# Designing a minibinder for a Chloroflexota tetraphosphatase

The target is bis(5'-nucleosyl)-tetraphosphatase [asymmetrical] from Chloroflexota.

Target sequence: MKKILKKACGAVIFRRENNQILYLTVLYKSGLDYWGLVKGHVESGETEHETAKREIAEEVGLTNLTFYDGFRIEGKYNPTPNIKKLVVFFLAEAHTAKITLQLSEQVDYRWLPFEDMMKQLKYKQNRKFVRKADAFLKE

Starting minibinder: QSFLDDPEARRLLKGAQEERIKGNEDALEVYMMAIEAQADKVFGKDFEVDYEAEETKDGLVLIIRLKSEDGKIEIEIFVYESGKVEAIEKVKDN

Predicted structure:
């Protein structure tokens, strides 16, 4: 039996304020306390970018986004013998600070400069993704 | 002495198995990041985690691999559907 590929897509989301870059993180309700990045599962017929745009709109209410085509990072997982999971993050610029949370899943959010993001993100994989985004933006 | 002697590591491994049984892949991913962070804490160095599940006659086994970035510690953890947890730890001397 062939493995089924499952994919989740999202973005490192930032905005500019007074010559400062601010990154978005959201607090997800789970069995663990988790500040993370916005992502969600690909639906039938969607491209990776379509998934990321839909999930960002659904989870945090942002629709006016500029995606940076030169930025795509991924992680791979095998949660079962029959499932390979791919998680993809793009880099997206928001043009508003206004967040409308999908309160069934998210309970809080923050816009943080890079150094505060590094303190806020508990897990180094998420810190790595934001670090790569920050490096990309400052090239 | 081992990663499995750490109470928080045991709690995280149990939680990961519970989320895997539920089929909650997003929660399982968070548990893997937490297990990685706990290995960092226990051993005082950076680890990377990967995982997979293997189908056996007695059910799925969750296999979690932790490798320190300096290459000196490798841990392979087997989490069975029964709740049994086993680990193989390899420590390399200079």
């Amino acid at each position: 039996m062939k493995k089924i590929l499952k994919k989740a897509c999202g973005a490192v989301i930032f905005r500019r304020e007074n010559n400062q870059i601010l990154y978005l993180t959201v607090l997800y309700k789970s069995g663990l306390d988790y500040w993370g990045l916005v992502k969600g599962h690909v639906e039938s017929g969607e491209t990776e970018h379509e998934t990321a745009k839909r999930e960002i709109a659904e989870e945090v209410g942002l629709t006016n986004l500029t995606f940076y085509d030169g930025f795509r990072i991924e992680g791979k997982y095998n949660p079962t013998p029959n499932i390979k999971k791919l998680v993809v993050f793009f880099l997206a610029e928001a043009h508003t600070a206004k967040i409308t949370l999908q309160l069934s899943e998210q309970v809080d959010y923050r816009w943080l400069p890079f150094e505060d993001m590094m303190k806020q993100l508990k897990y180094k994989q998420n810190r790595k993704f934001v670090r790569k985004a920050d490096a990309f933006l400052k090239e | 002495q081992s990663f499995l002697d750490d109470p928080e590591a045991r709690r995280l491994l149990k939680g990961a198995q519970e989320e895997r049984i539920k089929g909650n892949e997003d929660a399982l991913e968070v548990y893997m990041m937490a297990i990685e962070a706990q290995a960092d804490k226990v051993f005082g160095k950076d680890f990377e985690v990967d995982y997979e599940a293997e189908e056996t006659k007695d059910g799925l086994v969750l296999i979690i691999r932790l490798k320190s970035e300096d290459g000196k510690i490798e841990i392979e953890i087997f989490v069975y559907e029964s709740g049994k947890v086993e680990a193989i730890e390899k420590v390399k001397d200079n």

None of these binders has been made or tested, so every structure and binding effect described here is a prediction.

## The binder's second helix

What happens when Ala34, in the binder's second helix, gains a hydroxyl through A34S? Predicted affinity decreases, so alanine stays. The alanine rests against the target's Tyr123. Serine hydrogen-bonds to that tyrosine instead, and the binder's Ala37 loses its contact with it. This patch seems to reward nonpolar packing more than an added hydrogen bond.

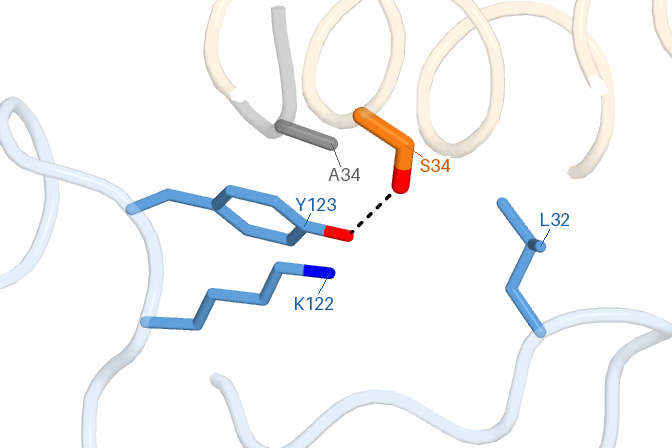
A34S beside target Leu32, Lys122 and Tyr123, with the old side chain gray, the new one orange and target residues blue. In every panel, a dashed line is a polar contact in that particular model; the description keeps to bonds found in a majority of the models.

How does a tryptophan fare two residues along, in E36W? This candidate is strongly disfavored by the calculation. The binder's Glu36 lies against the target's Lys124, an acid beside a base. Tryptophan removes that charge and adds bulk, but the model finds no reliable placement for this binder, so contacts cannot tell us the cause.

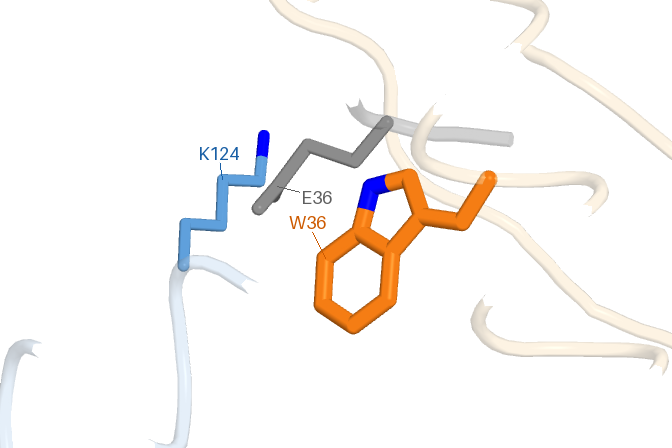
The E36W replacement, shown with target Lys124.

What does a positive charge earlier in the helix do, with L28R? Predicted affinity is essentially unchanged, and leucine stays. The binder's Leu28 has no consistent partner on the target, and arginine only grazes the target's Pro79. In this pose there appears to be little to lose or gain.

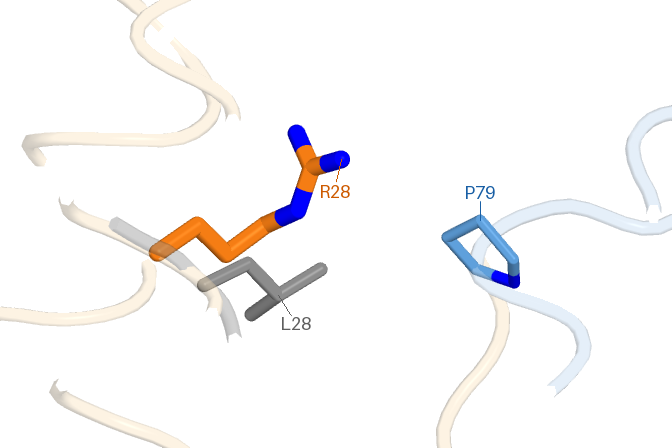
L28R near the target's Pro79.

Does the extra carbon of V30I matter? The calculation has no real preference, so valine is retained. Either side chain sits against the target's Leu32 and Tyr34, a nonpolar surface suited to branched hydrocarbons. The binder's Leu12 loses its contact with target Leu32, at no evident net cost.

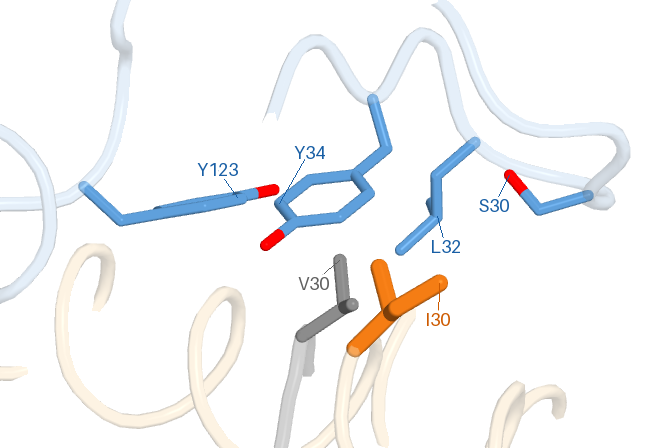
V30I among target Ser30, Leu32, Tyr34 and Tyr123.

## Around the rim of the interface

What comes of enlarging Ala53, in the binder's first strand, through A53L? The modelled interaction is about as strong as before, and the replacement is set aside. Alanine fits against the target's Thr80, while leucine merely skims target Pro79, Thr80 and Pro81. A larger side chain does not necessarily pack more closely.

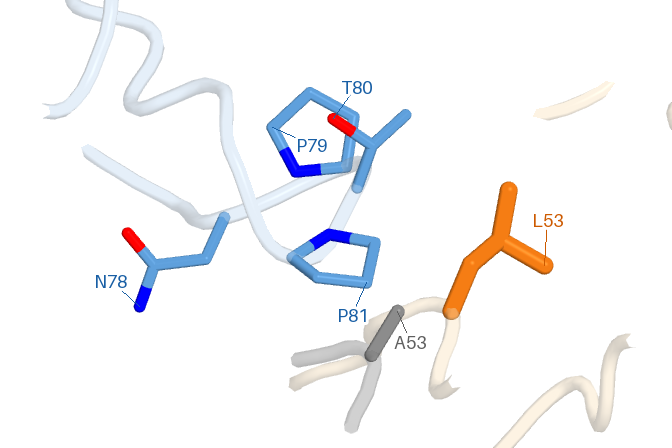
A53L alongside target Asn78, Pro79, Thr80 and Pro81.

Suppose an acid early in the second helix grows longer, as in D26E: what follows? The candidate is level by the score, and aspartate remains. The binder's Asp26 forms salt bridges with target Lys39 and Lys85 and a hydrogen bond to His41, whereas glutamate hardly reaches Lys39. The contacts do not explain why so much can go with so little effect.

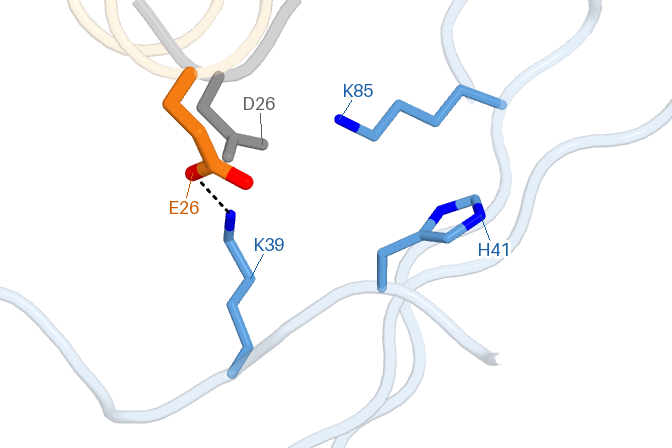
D26E with the target's Lys39, His41 and Lys85.

What about an aromatic ring in the binder's second strand, L60F? Predicted affinity holds steady. Neither leucine nor phenylalanine keeps a lasting contact with the target, which probably accounts for the indifference. The starting sequence is still the best design so far.

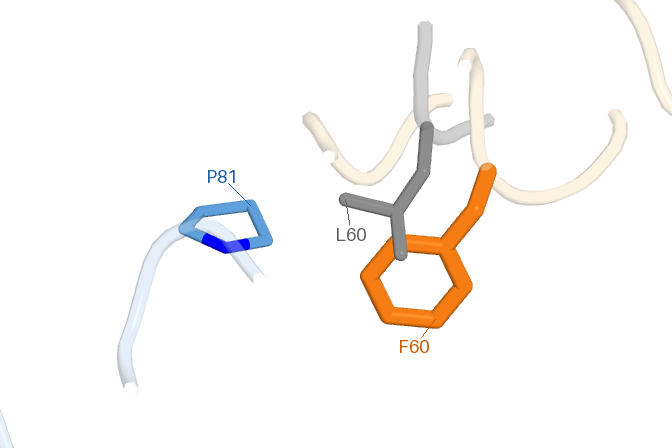
L60F, shown with the target's Pro81.

## The binder's first strand

How does the design respond when E52Y exchanges an acid in the first strand for tyrosine? The modelled interaction gets stronger, making this the best design so far. Old and new side chains alike only brush the target's Asn78, and the binder's Leu12 leaves target Leu32. The contacts offer no clear reason for the gain.

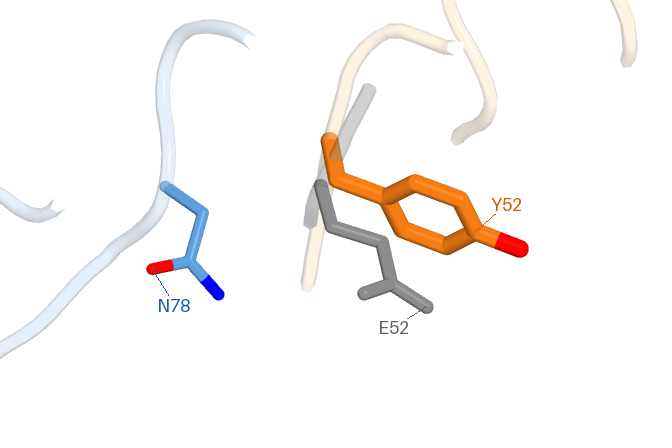
E52Y next to the target's Asn78.

With Tyr52 in place, what does Y51I do next door? This candidate is expected to be a stronger binder, and Y51I is carried forward with E52Y. The binder's Tyr51 leans on the target's Tyr77. With isoleucine the pose shifts: the residue nestles against target Asn78, Thr80 and Pro81, and makes a backbone hydrogen bond to target Lys3. In the binder's helix, Glu25 and Leu28 now meet target Thr80, and Glu29 meets target Pro79. The smaller, branched side chain plausibly lets strand and helix settle together around this target loop.

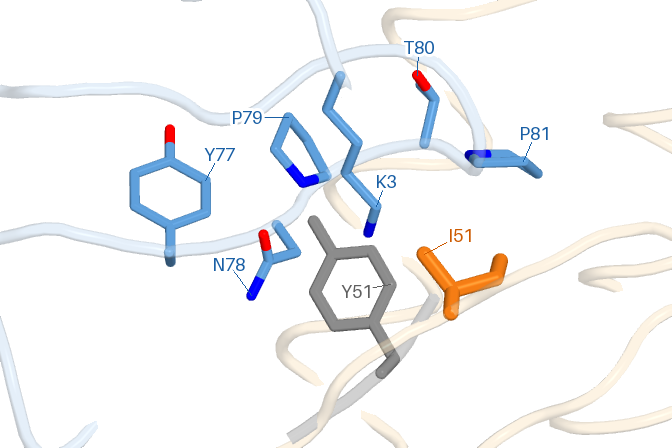
Y51I with target Lys3 and the stretch from Tyr77 to Pro81.

What if the neighboring acid becomes an amide, through D50N? Predicted affinity decreases relative to the best design so far. The binder's Asp50 forms a salt bridge with target Lys3, and both touches and hydrogen-bonds to target Asn78. Asparagine keeps only the hydrogen bond. Farther off, binder Met33 leaves target Tyr34, and binder Glu36 loses its salt bridge to target Lys124. Since the shape hardly changes, the missing charge is the likely cause.

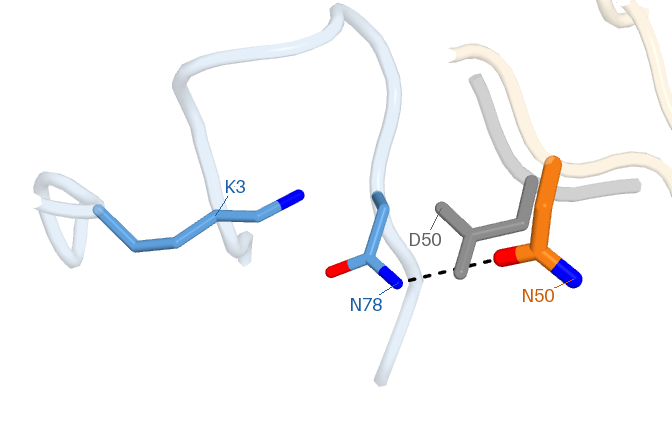
D50N beside the target's Lys3 and Asn78.

How does a basic side chain do at position 52, in Y52R? It is inferior by the score, so tyrosine stays. In the best design so far, Tyr52 lies against the target's Lys3. Arginine has just a glancing contact with target Asn78, and the binder shifts. Its Asp26 pairs with target Lys85 and its Leu60 reaches target Pro81, but its Glu25, Leu28 and Glu29 lose their packing against the target loop. With tyrosine preferred over both glutamate and arginine, an uncharged ring may suit this position.

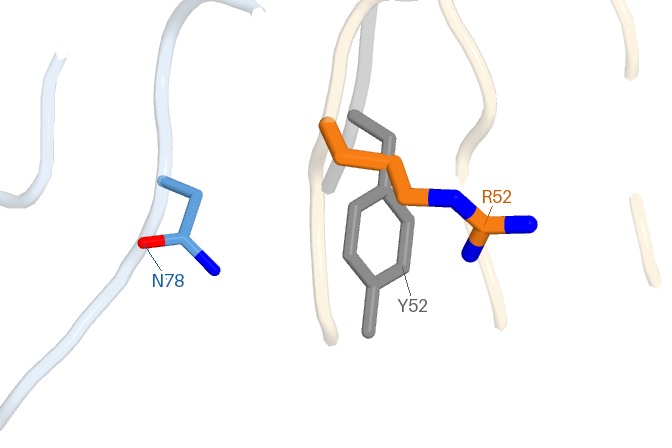
Y52R near target Asn78, with the old binder laid onto the new pose.

Can the calculation tell two isomers apart, as in I51L? Yes: the modelled interaction gets weaker. Leucine still meets the target's Thr80 and Pro81, but lacks isoleucine's contact with Asn78 and backbone hydrogen bond to Lys3. Binder Asp50 also loses its bridge to Lys3 and its packing against Asn78, and binder Met33 parts from target Tyr34. Isoleucine, unlike leucine or tyrosine, branches right next to the backbone, which may hold the strand in a better position.

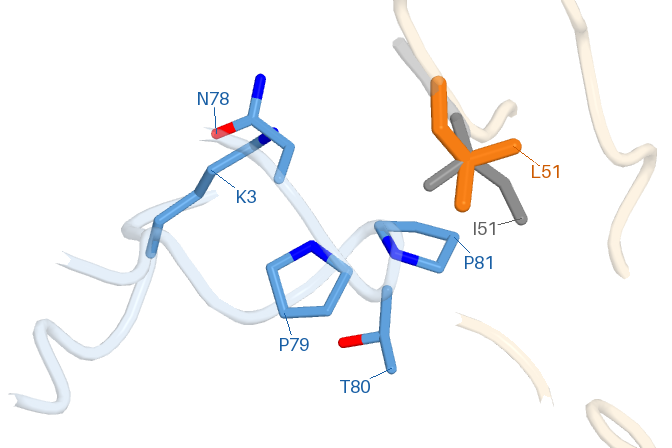
I51L with target Lys3, Asn78, Pro79, Thr80 and Pro81.

## Across the helix and strand face

What does D40Y do, farther along the binder's second helix? Predicted affinity decreases sharply. Asp40 forms a salt bridge with the target's Lys124, whereas tyrosine scarcely reaches target Arg127. The bridge from binder Glu36 to Lys124 goes too, along with some helix packing on target Tyr77 and Tyr123. New polar contacts from binder Glu25 and Asp46 do not compensate, suggesting that the acids around Lys124 are an important anchor.

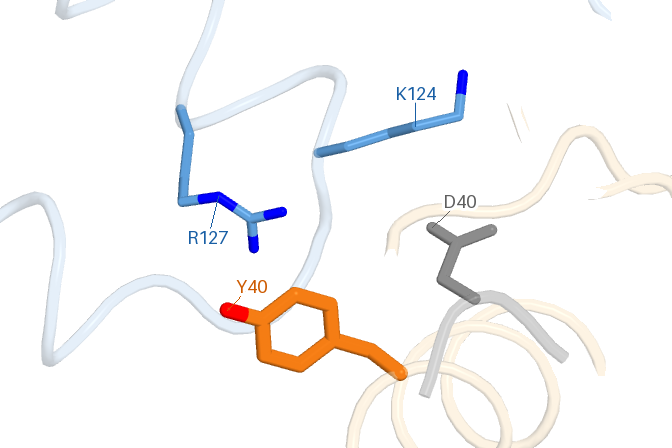
D40Y with the target's Lys124 and Arg127.

And if an acid in that helix keeps its charge but shortens, through E29D? The candidate is expected to be a weaker binder. Aspartate preserves glutamate's hydrogen bond and packing with target Tyr77 and its salt bridge to Lys85, but leans on Lys85 in place of Pro79. Binder Leu28 leaves target Thr80, and binder Asp50 loses its polar links to target Lys3 and Asn78. Although binder Ile51 picks up Pro79, glutamate's reach seems to support the wider arrangement.

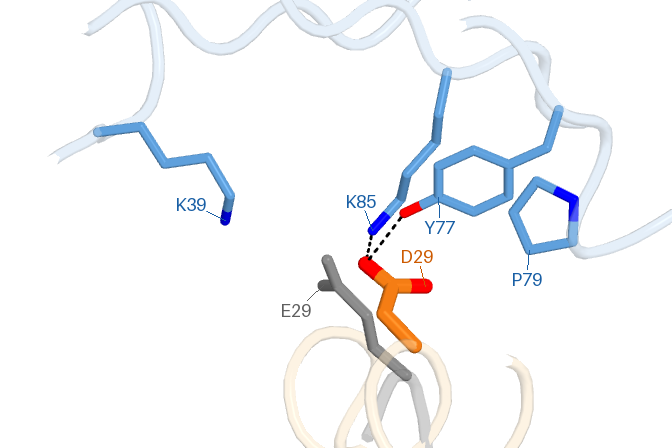
E29D among target Lys39, Tyr77, Pro79 and Lys85.

What follows when F47E puts an acid in the binder's first strand? The modelled interaction gets much weaker. Both residues make a backbone hydrogen bond to the target's Lys124, so the direct contact does not explain it. Elsewhere, binder Asp26 gains links to target His41 and Lys85, while binder Glu25, Leu28 and Glu29 come away from target Thr80 and Pro79. Perhaps phenylalanine supports the binder's own fold in a way a charged residue cannot.

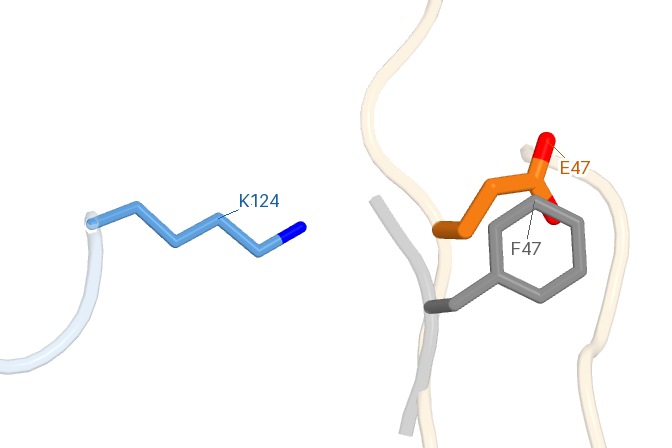
F47E beside the target's Lys124.

How does position 28 in the helix respond to a ring, with L28F? The replacement is disfavored by the calculation. Since Y51I, binder Leu28 rests on the target's Thr80; phenylalanine lies on Pro79 instead. Binder Glu29 and Leu62 gain packing, but binder Glu25 loses Thr80 and binder Asp50 loses its bridge to target Lys3. A position that tolerates arginine in the starting pose appears sensitive to shape once it touches the target.

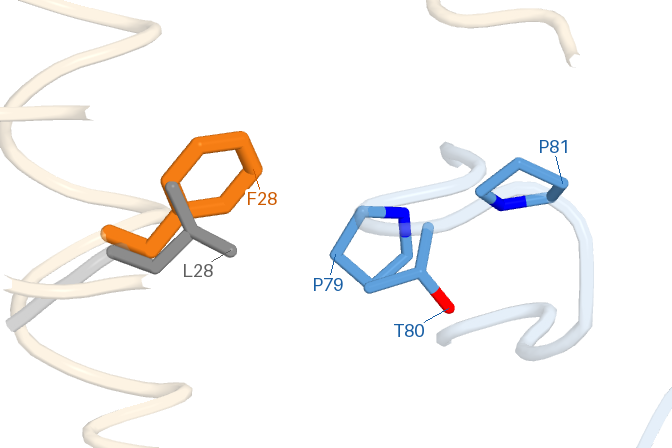
L28F alongside target Pro79, Thr80 and Pro81.

What does D50E do, lengthening the strand's acid while retaining its charge? Predicted affinity decreases. Aspartate engages the target's Lys3 and Asn78, but glutamate finds no stable partner. Binder Ile51 loses its hold on target Lys3 and Thr80, and binder Glu36 its bridge to target Lys124, although binder Met32 gains target Tyr77. Taken with D50N, this suggests that position 50 needs both the charge and the short reach of aspartate.

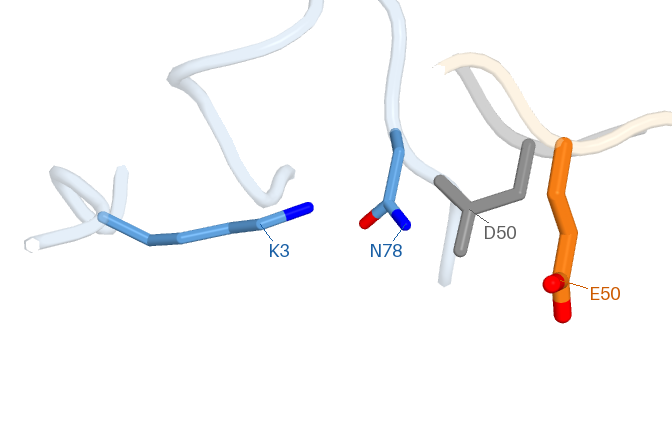
D50E, shown with target Lys3 and Asn78.

What happens when the helix's Ala34 takes a larger nonpolar side chain, in A34L? This candidate is superior by the score, and the replacement is kept. Where alanine touches the target's Tyr123, leucine spans target Leu32 and Lys122. Binder Ala37 moves from Tyr123 to Lys122, binder Met33 gains target Tyr77, and binder Glu36 gives up its packing against target Lys124. Together with the serine result, this points to a patch that prefers hydrocarbon and has room for more than a methyl group.

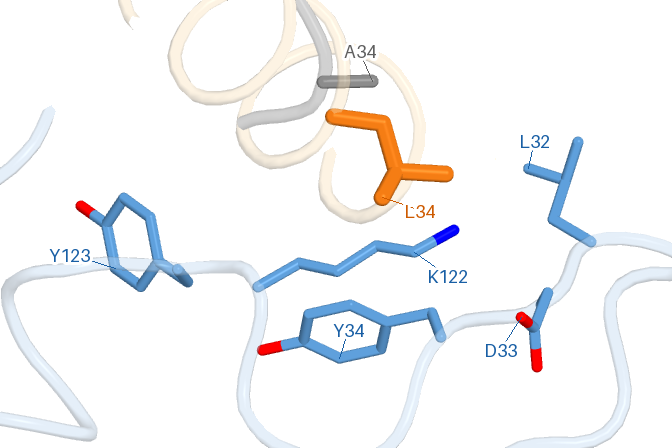
A34L among target Leu32, Asp33, Tyr34, Lys122 and Tyr123.

## The whole interface

The best design overall combines A34L, Y51I and E52Y. It is expected to be a far stronger binder than the starting design, and its interface is modelled with confidence.

Final sequence: QSFLDDPEARRLLKGAQEERIKGNEDALEVYMMLIEAQADKVFGKDFEVDIYAEETKDGLVLIIRLKSEDGKIEIEIFVYESGKVEAIEKVKDN

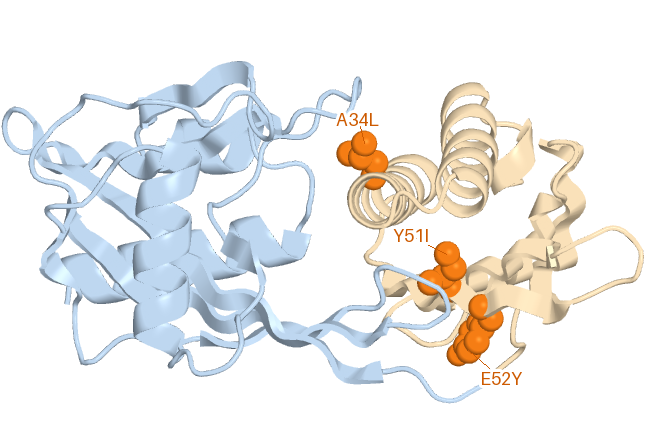
The final complex, with the target pale blue, the binder pale orange and the side chains changed by A34L, Y51I and E52Y as orange spheres.

So what does this target want from a binder? In the middle of the second helix, the predictions favor a nonpolar face. Binder Val30, Tyr31, Met33, Leu34 and Ala37 cover the surface around target Leu32, Tyr34, Lys122 and Tyr123. Leucine is the best residue tried at position 34, and valine and isoleucine do about equally well at 30.

Around that face, they favor acids of suitable length opposite the target's lysines: binder Glu36 and Asp40 at Lys124, binder Glu29 at Lys39 and Lys85, and binder Asp50 at Lys3. For the target loop from Asn78 to Pro81, they favor isoleucine at binder position 51, with Leu28 approaching from the helix. Binder Tyr52 and Phe47 are also preferred, for reasons their direct contacts leave unclear.

The predictions argue most strongly against the aromatic replacements tried at binder positions 36 and 40, and against glutamate at 47. They also disfavor serine at 34, arginine at 52, phenylalanine at 28, and even conservative changes to Glu29, Asp50 and Ile51, where a charge, a single carbon or the position of a branch is enough to lower predicted affinity.